The target is an archaeal transcription elongation factor.

Target sequence: MGRRRKKIIKLPKKRVPTVFLCPSCGKEAIKVEIDRKSNTATVKCGSCGLTREVKIKSIYGEVDAYCMFIDSYYVSSEAPADESGEREG

Starting minibinder, the first reference: GREIIREIKRYFRYLTESAMEHDGVIAILLRVKRDRKLMVWIDLKNHMWWINERRRGGPLVEVDAAYLESYMPRRIVRQVVRAIREIIREIQ

Structure prediction before any mutation:
């Protein structure tokens, strides 16, 4: 709601990257491969070799899977070492 | 677009989880709350931007999109930062 704009103007098809930033080594070398039969995505860094699998829903694309991987990678991200008045997060 | 990334990160430094540019598309991931993230996209070739919102474990949902109003980096930053701030205001 709020200030969100209605899309009455036709926008081009959105172009998204096929490679992503690796949280481990910092290089743009993450590729996501989705297996639609198993609804899993393999996330692999071509630079440092980091490899993870994430379970996805059938409607998820590569970017959704990358975000799921990022959530998993920062497993303690929702509870960082913030003393009391946490906010960041 | 490194100038654009740098300037947007300056506005949202403590929220920025990652930022990159590939093939003229800038992607900036912001952690607004523990369970709420924004993915900010700027396509410099098609001259548009859009913002997805995401809850933990959920899909990206588009919450705003428009053509860029200018080709000047400083004006692109201003337009996109304004859009980000409006969304963050609604989340908080």
């Amino acid at each position: 709601m709020g200030r969100r704009r209605k899309k009455i103007i036709k926008l081009p098809k959105k172009r998204v990257p096929t490679v992503f930033l690796c949280p481990s080594c910092g290089k743009e070398a993450i590729k996501v491969e989705i297996d639609r039969k198993s609804n899993t995505a393999t996330v692999k860094c071509g630079s440092c070799g980091l490899t993870r699998e994430v379970k996805i829903k059938s409607i998820y694309g590569e970017v959704d899977a990358y975000c799921m991987f990022i959530d998993s990678y920062y497993v303690s991200s929702e509870a960082p070492a913030d003393e009391s008045g946490e906010r960041e997060g | 677009g490194r100038e654009i990334i740098r300037e947007i990160k300056r506005y949202f430094r403590y929220l920025t989880e990652s930022a990159m540019e590939h093939d003229g598309v800038i992607a900036i991931l912001l952690r607004v709350k523990r369970d709420r993230k924004l993915m900010v996209w700027i396509d410099l070739k098609n001259h548009m931007w859009w913002i997805n919102e995401r809850r933990r474990g959920g899909p990206l949902v588009e919450v705003d999109a428009a053509y860029l109003e200018s080709y000047m980096p400083r004006r692109i930053v201003r337009q996109v930062v304004r859009a980000i701030r409006e969304i963050i205001r609604e989340i908080q």

Nothing here rests on measurement; every structure and every effect on binding is predicted.

## Mutant 1

Problem: Is the Y14H/R34Q mutant a stronger binder than the reference, or a weaker one?

Solution: Neither; it is predicted to bind about equally, so the reference stays. Binder position 14, in the first helix, makes no lasting contact with either side chain. Loop residue R34 rests against target E78, whereas glutamine only grazes it, suggesting that this contact matters little.

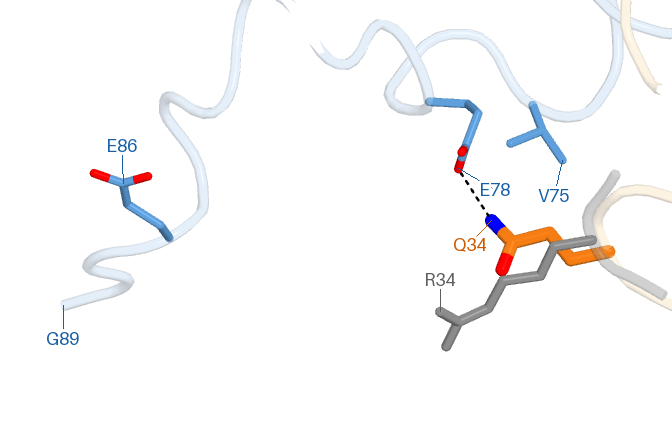
R34Q is shown with the old side chain in gray, the new one in orange, and target residues including V75 and E78 in blue. These views use one predicted model apiece and draw its polar contacts as dashes; only those that persist from model to model count as bonds in the text.

## Mutant 2

Problem: Describe how R34F/G58S/L60F binds compared with the reference.

Solution: It is predicted to bind more weakly and is dropped. All three edits lie in loops. Binder L60 lies against target V63 and C67 and makes a backbone hydrogen bond to D64. In an altered pose, F60 keeps that packing and reaches target I9 and L11, but bonds to the I9 backbone instead of D64. Binder F34 and S58 make little or no contact. The lost bond may contribute.

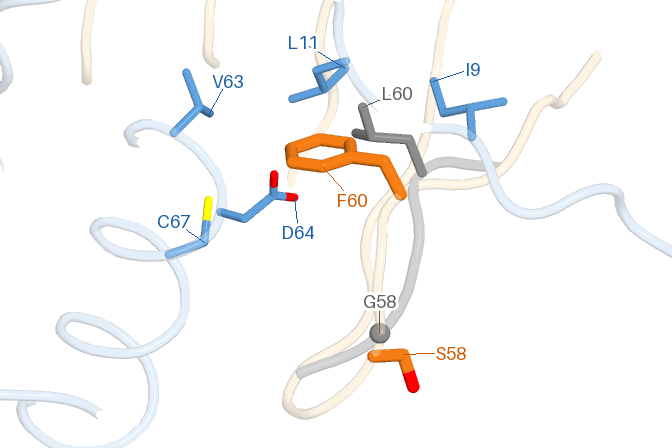
L60F and G58S appear with target I9, L11, V63, D64 and C67, the old binder laid onto the new pose.

## Mutant 3

Problem: A colleague wonders how Y14F/G24S/D64V compares with the reference. What is your opinion?

Solution: Predicted binding is far poorer, and no reliable complex emerges. Binder Y14 and D64 have no stable target contacts in the reference, and G24 only brushes target R15, so contacts do not explain the result. Possibly the loop needs a backbone shape that glycine adopts most easily.

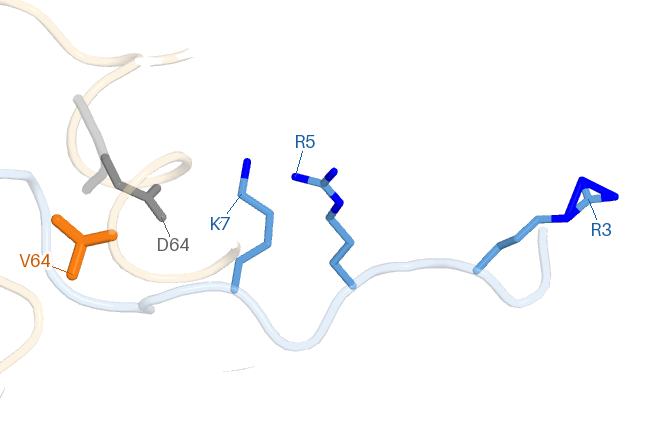
The binder edit D64V is shown with target R3, R5 and K7.

## Mutant 4

Problem: Say what E53Y/E62D does to the interaction.

Solution: Nothing notable; the modelled interaction holds and the reference is unchanged. Binder position 53, on strand 4, stays out of contact. On strand 5, the shorter D62 preserves the salt bridge to target K14, although binder M48 loses its packing there. Either acid seems able to serve this lysine.

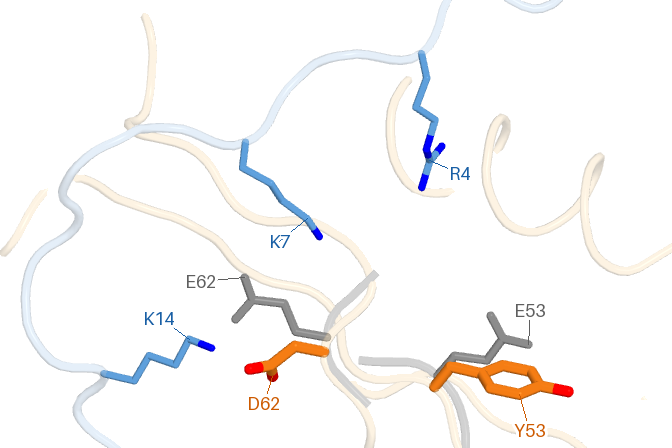
E62D and E53Y are shown with target R4, K7 and K14.

## Mutant 5

Problem: Does R31N/D43E/E62D weaken or strengthen binding?

Solution: It greatly weakens predicted binding, leaving no dependable pose. In the reference, binder D43 on strand 3 forms a salt bridge with target R15, while R31 merely skims target E78 to P80. Since E62D is tolerated in mutant 4, suspicion falls on the other edits. Glutamate keeps the charge at 43, but its extra length may misplace it.

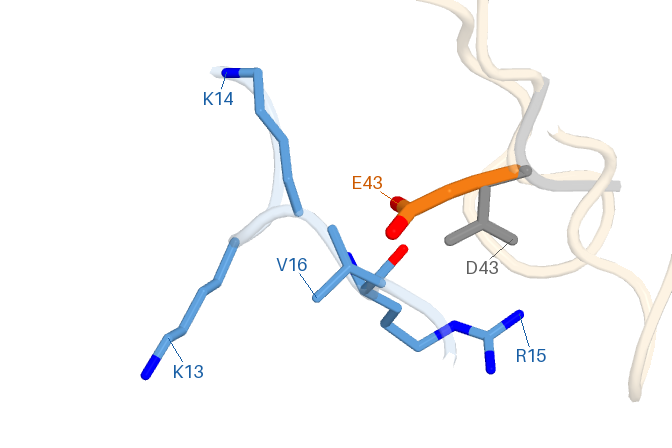
D43E appears with target K13, K14, R15 and V16, the mutant laid onto the earlier pose.

## Mutant 6

Problem: Which better describes D43N/E90V: stronger than the reference, or weaker?

Solution: Much weaker in the prediction, with no trustworthy placement on the target. Binder E90, in the second helix, has no regular contact to lose. Asparagine at 43 resembles aspartate in size but is neutral, so the missing salt bridge to target R15 is the likelier cause.

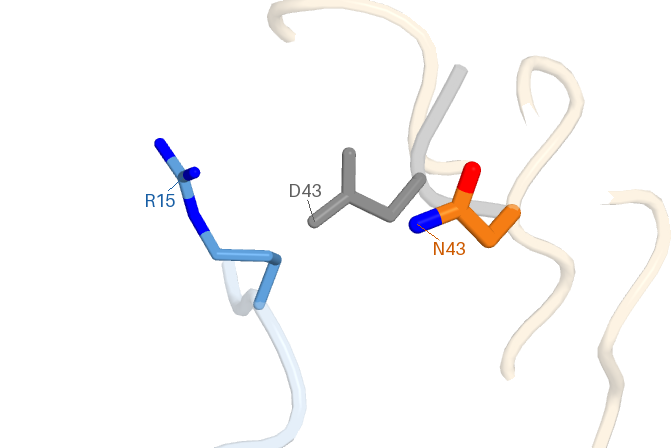
D43N is shown with target R15.

## Mutant 7

Problem: How does M20L/M48W bind relative to the reference?

Solution: It is predicted to bind far more weakly. On strand 1, binder L20 retains methionine's contacts with target P17, F20 and E28 and adds L21. On strand 4, W48 keeps target P12 and K14 but loses L11, while binder Y67 loses target I9 and L11. Tryptophan may fit this patch poorly, though neither edit is tested alone.

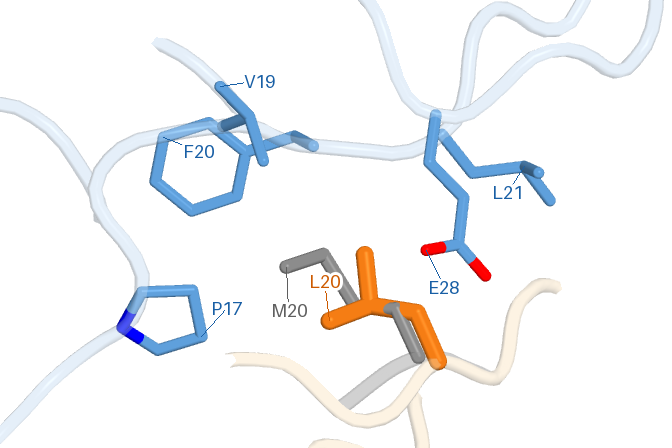
M20L is shown with target P17, V19, F20, L21 and E28.

## Mutant 8

Problem: A colleague asks whether M20R/D64W/Y67R binds better or worse than the reference. What do you think?

Solution: Far worse, by prediction, and its pose is uncertain. In the reference, binder M20 meets target P17, F20 and E28, while Y67 on strand 5 covers target I9, L11 and P12 and hydrogen-bonds to the K10 backbone. Charged arginines probably suit these largely nonpolar patches badly. Binder D64 has no steady partner.

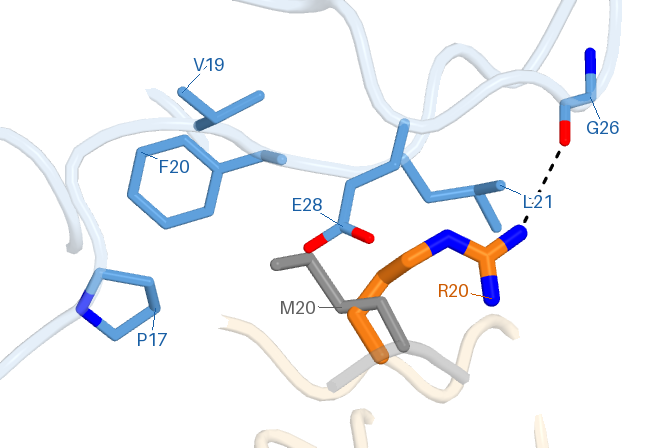
M20R is shown with target residues including P17, F20 and E28.

## Mutant 9

Problem: What does A19V/K45Q do to the interaction?

Solution: Little; predicted binding holds, and the edits are not kept. Binder position 19 just grazes target L21 either way. Loop residue K45 puts a positive charge beside target R15, and glutamine replaces that with a hydrogen bond. Elsewhere, the binder gains contacts with target Y66 and E28 but gives up some with P17 and V19, so gains and losses may cancel.

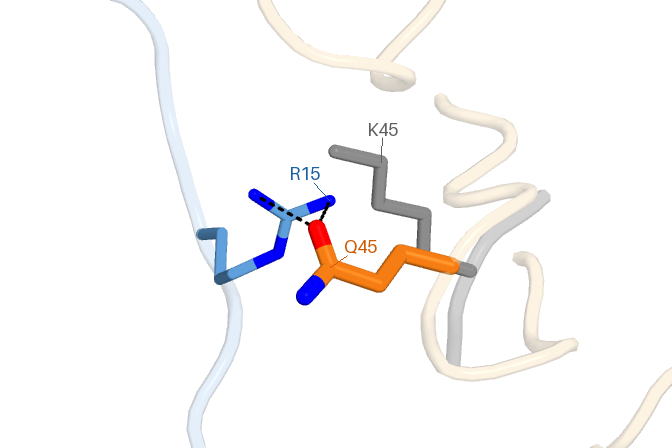
K45Q is shown with target R15.

## Mutant 10

Problem: Does M20W/V25I/G58E weaken or strengthen binding?

Solution: It strengthens predicted binding and becomes the reference. Binder W20 keeps target F20 and E28, gives up P17, adds L21 and Y66, and hydrogen-bonds to the V19 backbone. Tryptophan offers both a broad nonpolar face and an NH donor, which plausibly suits this site.

On strand 2, binder I25 extends valine's contact with target R15 to V16 and P17. Binder W50 gains target R15, while W41 loses target V16. Binder E58, like the glycine before it, hardly reaches target Y60. The first two edits look most influential, but none is isolated.

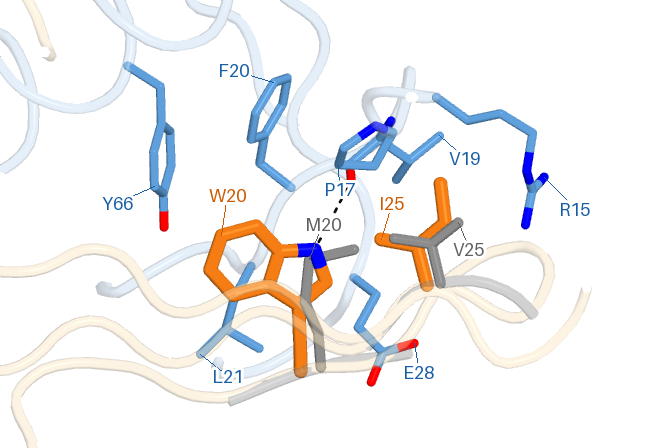
M20W and V25I are shown with target R15, P17, V19, F20, L21, E28 and Y66.

## Mutant 11

Problem: Is D23K/E58D a stronger or a weaker binder than the new reference?

Solution: A much weaker one, as computed. Binder loop residue D23 holds target R15 through a backbone hydrogen bond and a salt bridge; lysine keeps only the former. Binder M48 also loses target L11, and Y67 its bond to target K10. Position 58 remains marginal, making the charge reversal the probable cause.

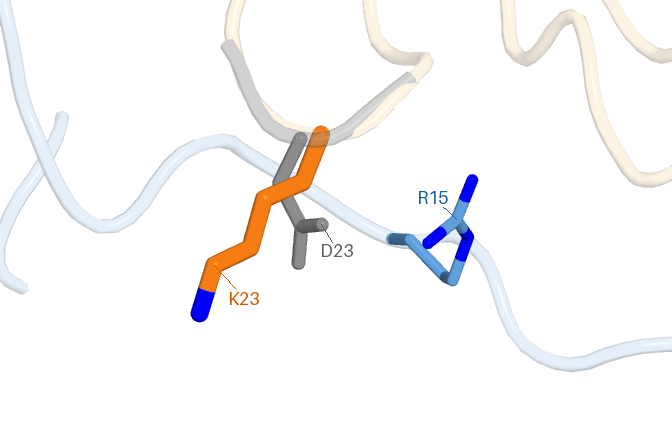
D23K is shown with target R15.

## Mutant 12

Problem: Describe the binding of W50Y/A66G relative to the reference.

Solution: It is expected to be weaker. Binder W50, on strand 4, spans target K14 and R15, but the smaller tyrosine reaches only K14. A66G removes a faint touch on target L11, and binder M48 loses target L11 and K14. New packing by binder W41 and D43 apparently fails to compensate.

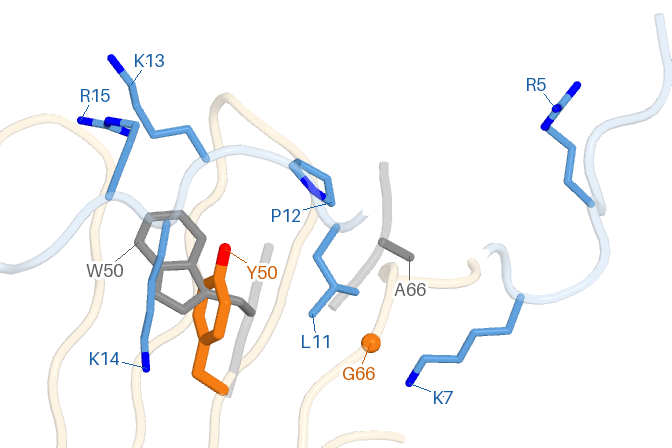
W50Y and A66G are shown with target residues including L11, K14 and R15.

## Mutant 13

Problem: A colleague would value your opinion on E17M/D43L. How does it compare with the reference?

Solution: Its predicted binding is much poorer, with no convincing pose. Binder E17, on strand 1, only skims target I70 and Y74 in the reference. Leucine at 43 cannot form a salt bridge with target R15, which again suggests that the aspartate matters.

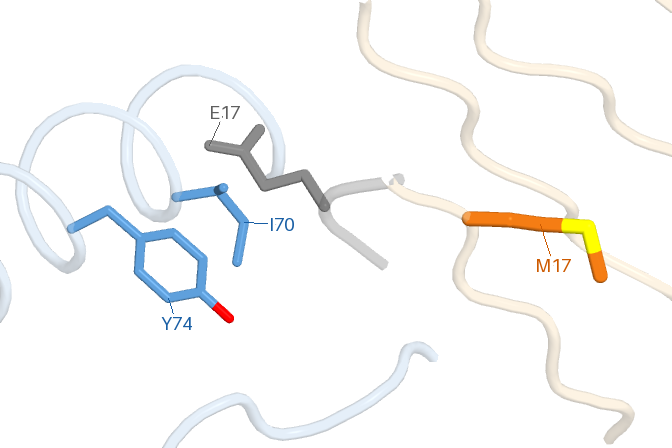
E17M appears with target I70 and Y74, the mutant laid onto the earlier pose.

## Mutant 14

Problem: Say what E17P/K37F/P59S does to the interaction.

Solution: It loosens the modelled interaction greatly. On strand 3, K37F trades a salt bridge with target D71 for packing against C67 and I70. In a loop, P59S gives up most contact with target I59 and Y60. Binder P17 has no lasting contact and, lacking a backbone NH, may disturb strand 1. Any of these could contribute.

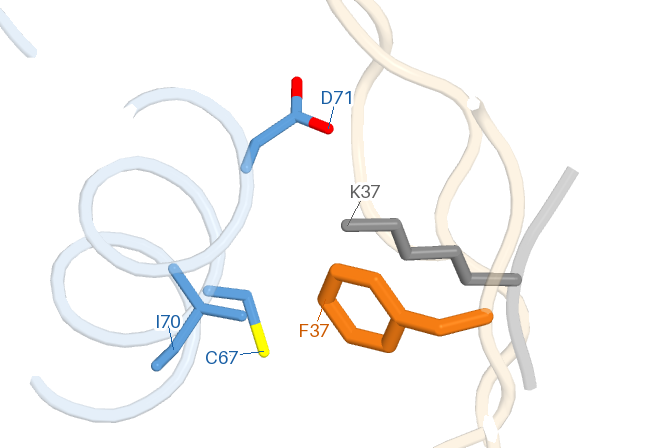
K37F is shown with target C67, I70 and D71.

## Mutant 15

Problem: Does M48E/Y67T strengthen or weaken binding?

Solution: It weakens predicted binding. Binder M48 and Y67 together cover target K10, L11, P12 and K14. Glutamate scarcely reaches K14, threonine loses both the packing and the backbone hydrogen bond, and binder N46 slips off target P12. This stretch seems to prefer side chains with more nonpolar surface.

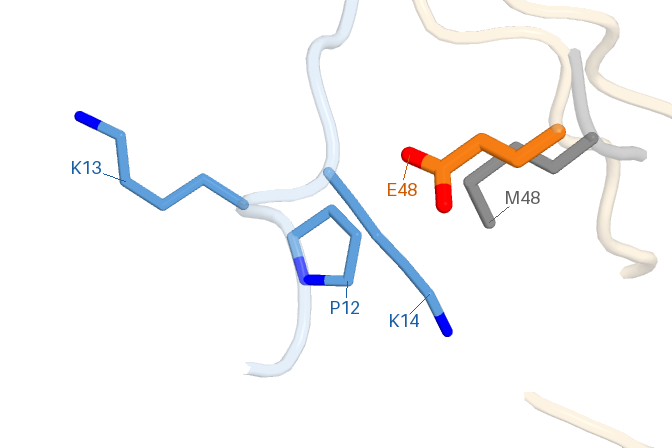
M48E appears with target P12, K13 and K14, the old binder laid onto the new pose.

## Mutant 16

Problem: Which describes A19G/N46D/E62A: stronger than the reference, or weaker?

Solution: Far weaker, according to the prediction. E62A exchanges the salt bridge to target K14 for contact with I8, and the loop edit N46D loses packing against target P12. Binder G19 still brushes target L21, though glycine may make the strand less stable. The lost charge pair is one plausible cause among these.

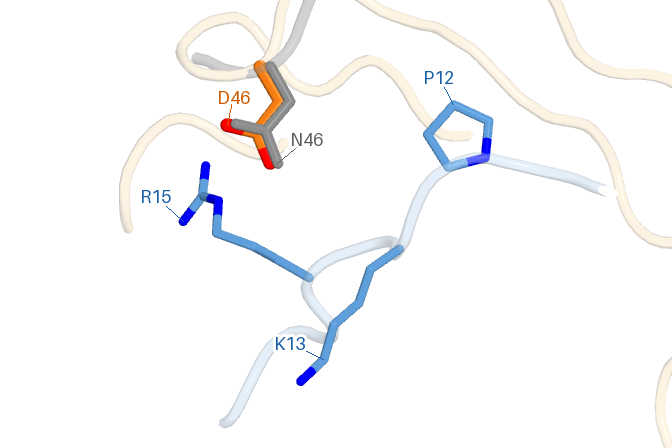
N46D is shown with target P12, K13 and R15.

## Mutant 17

Problem: How does L29I/L60I/A65P bind compared with the reference?

Solution: It is predicted to bind much more weakly and cannot be placed reliably. In the reference, binder L29 meets target I70, L60 engages target V63 and D64, and A65 lightly touches target K7, L11 and K14. Isoleucine branches nearer the backbone than leucine and may fit differently, while proline could distort strand 5. These effects cannot be separated here.

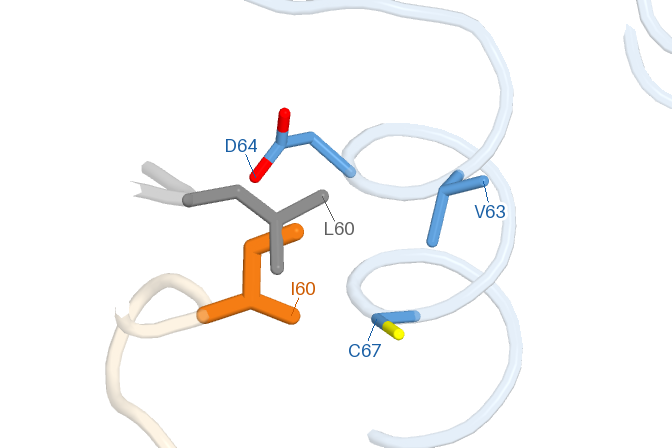
L60I is shown with target V63, D64 and C67.

## Mutant 18

Problem: A colleague is unsure whether E17A/D43S binds better or worse than the reference. What would you say?

Solution: Far worse, as modelled. Neither new side chain keeps a stable target contact. Target R15 loses its salt bridges to both binder D43 and D23, along with packing from binder K45. This suggests that D43 helps position the arginine for its other partners.

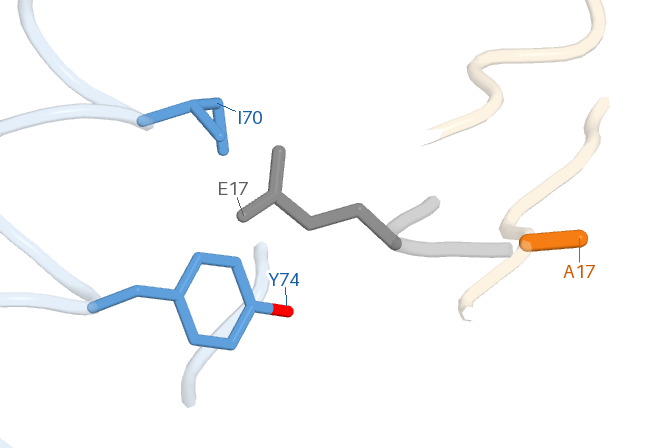
E17A is shown with target I70 and Y74.

## Mutant 19

Problem: Say what M48Y/R54K does to the interaction.

Solution: It tightens the predicted interaction, and both strand 4 edits are kept. Binder Y48 preserves methionine's packing against target L11, P12 and K14 and adds a hydrogen bond to the K13 backbone. Unlike tryptophan in mutant 7, tyrosine retains L11, so shape may matter more than bulk.

Binder K54 still lies against target C67, but its salt bridge goes to target D64 rather than D71. Binder K37 and M39 gain packing on the same target helix, while binder I25, N46 and Y67 give up some contacts. Either edit, or both, could supply the gain.

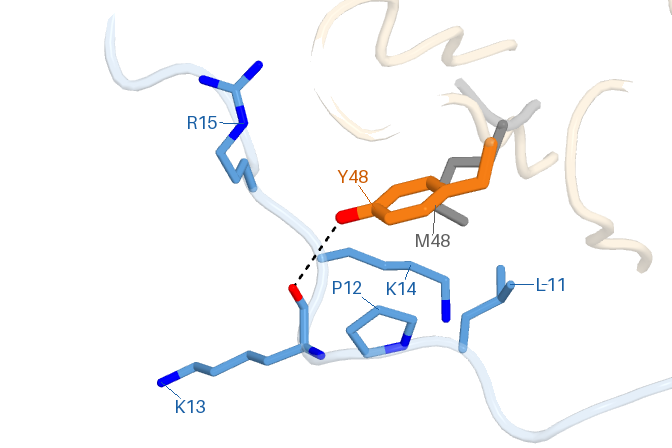
M48Y is shown with target L11, P12, K13, K14 and R15.

## What this target wants from a binder

The best design carries M20W/V25I/M48Y/R54K/G58E. It is predicted to bind far better than the start, with a confidently modelled interface.

Final sequence: GREIIREIKRYFRYLTESAWEHDGIIAILLRVKRDRKLMVWIDLKNHYWWINEKRRGEPLVEVDAAYLESYMPRRIVRQVVRAIREIIREIQ

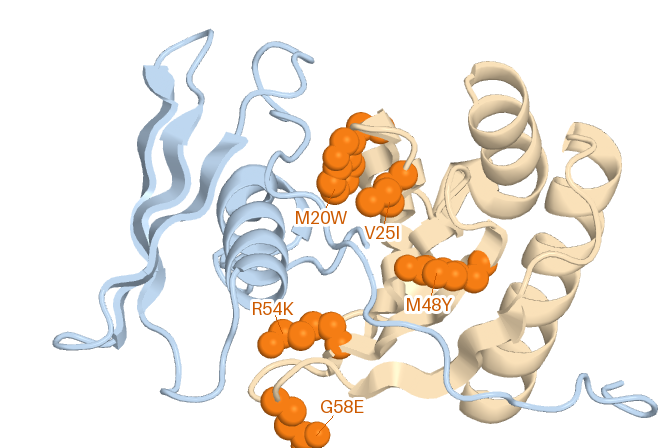
The whole final complex shows the target in pale blue and the binder in pale orange, with side chains that differ from the start as orange spheres.

The predictions favor acids facing the target's basic loop: binder D23 and D43 for target R15, and glutamate or aspartate at binder position 62 for target K14. They also favor broad packing along target L11 to P17, supplied by binder I25, W41, Y48, W50 and Y67. Rings that both pack and hydrogen-bond to the target backbone feature in both improvements: binder W20 at target V19, and binder Y48 at target K13.

Along the target helix, the favored design sets binder K37 and K54 against target D71 and D64, with binder L29, M39 and L60 providing nonpolar contact and P59 covering target I59 and Y60 nearby.

The predictions argue against replacing binder D43, even conservatively, reversing the charge at 23, putting charges at 20, 48 or 67, shrinking W50, changing L60, or introducing proline into strands. Because every mutant combines edits, each of these preferences remains an inference.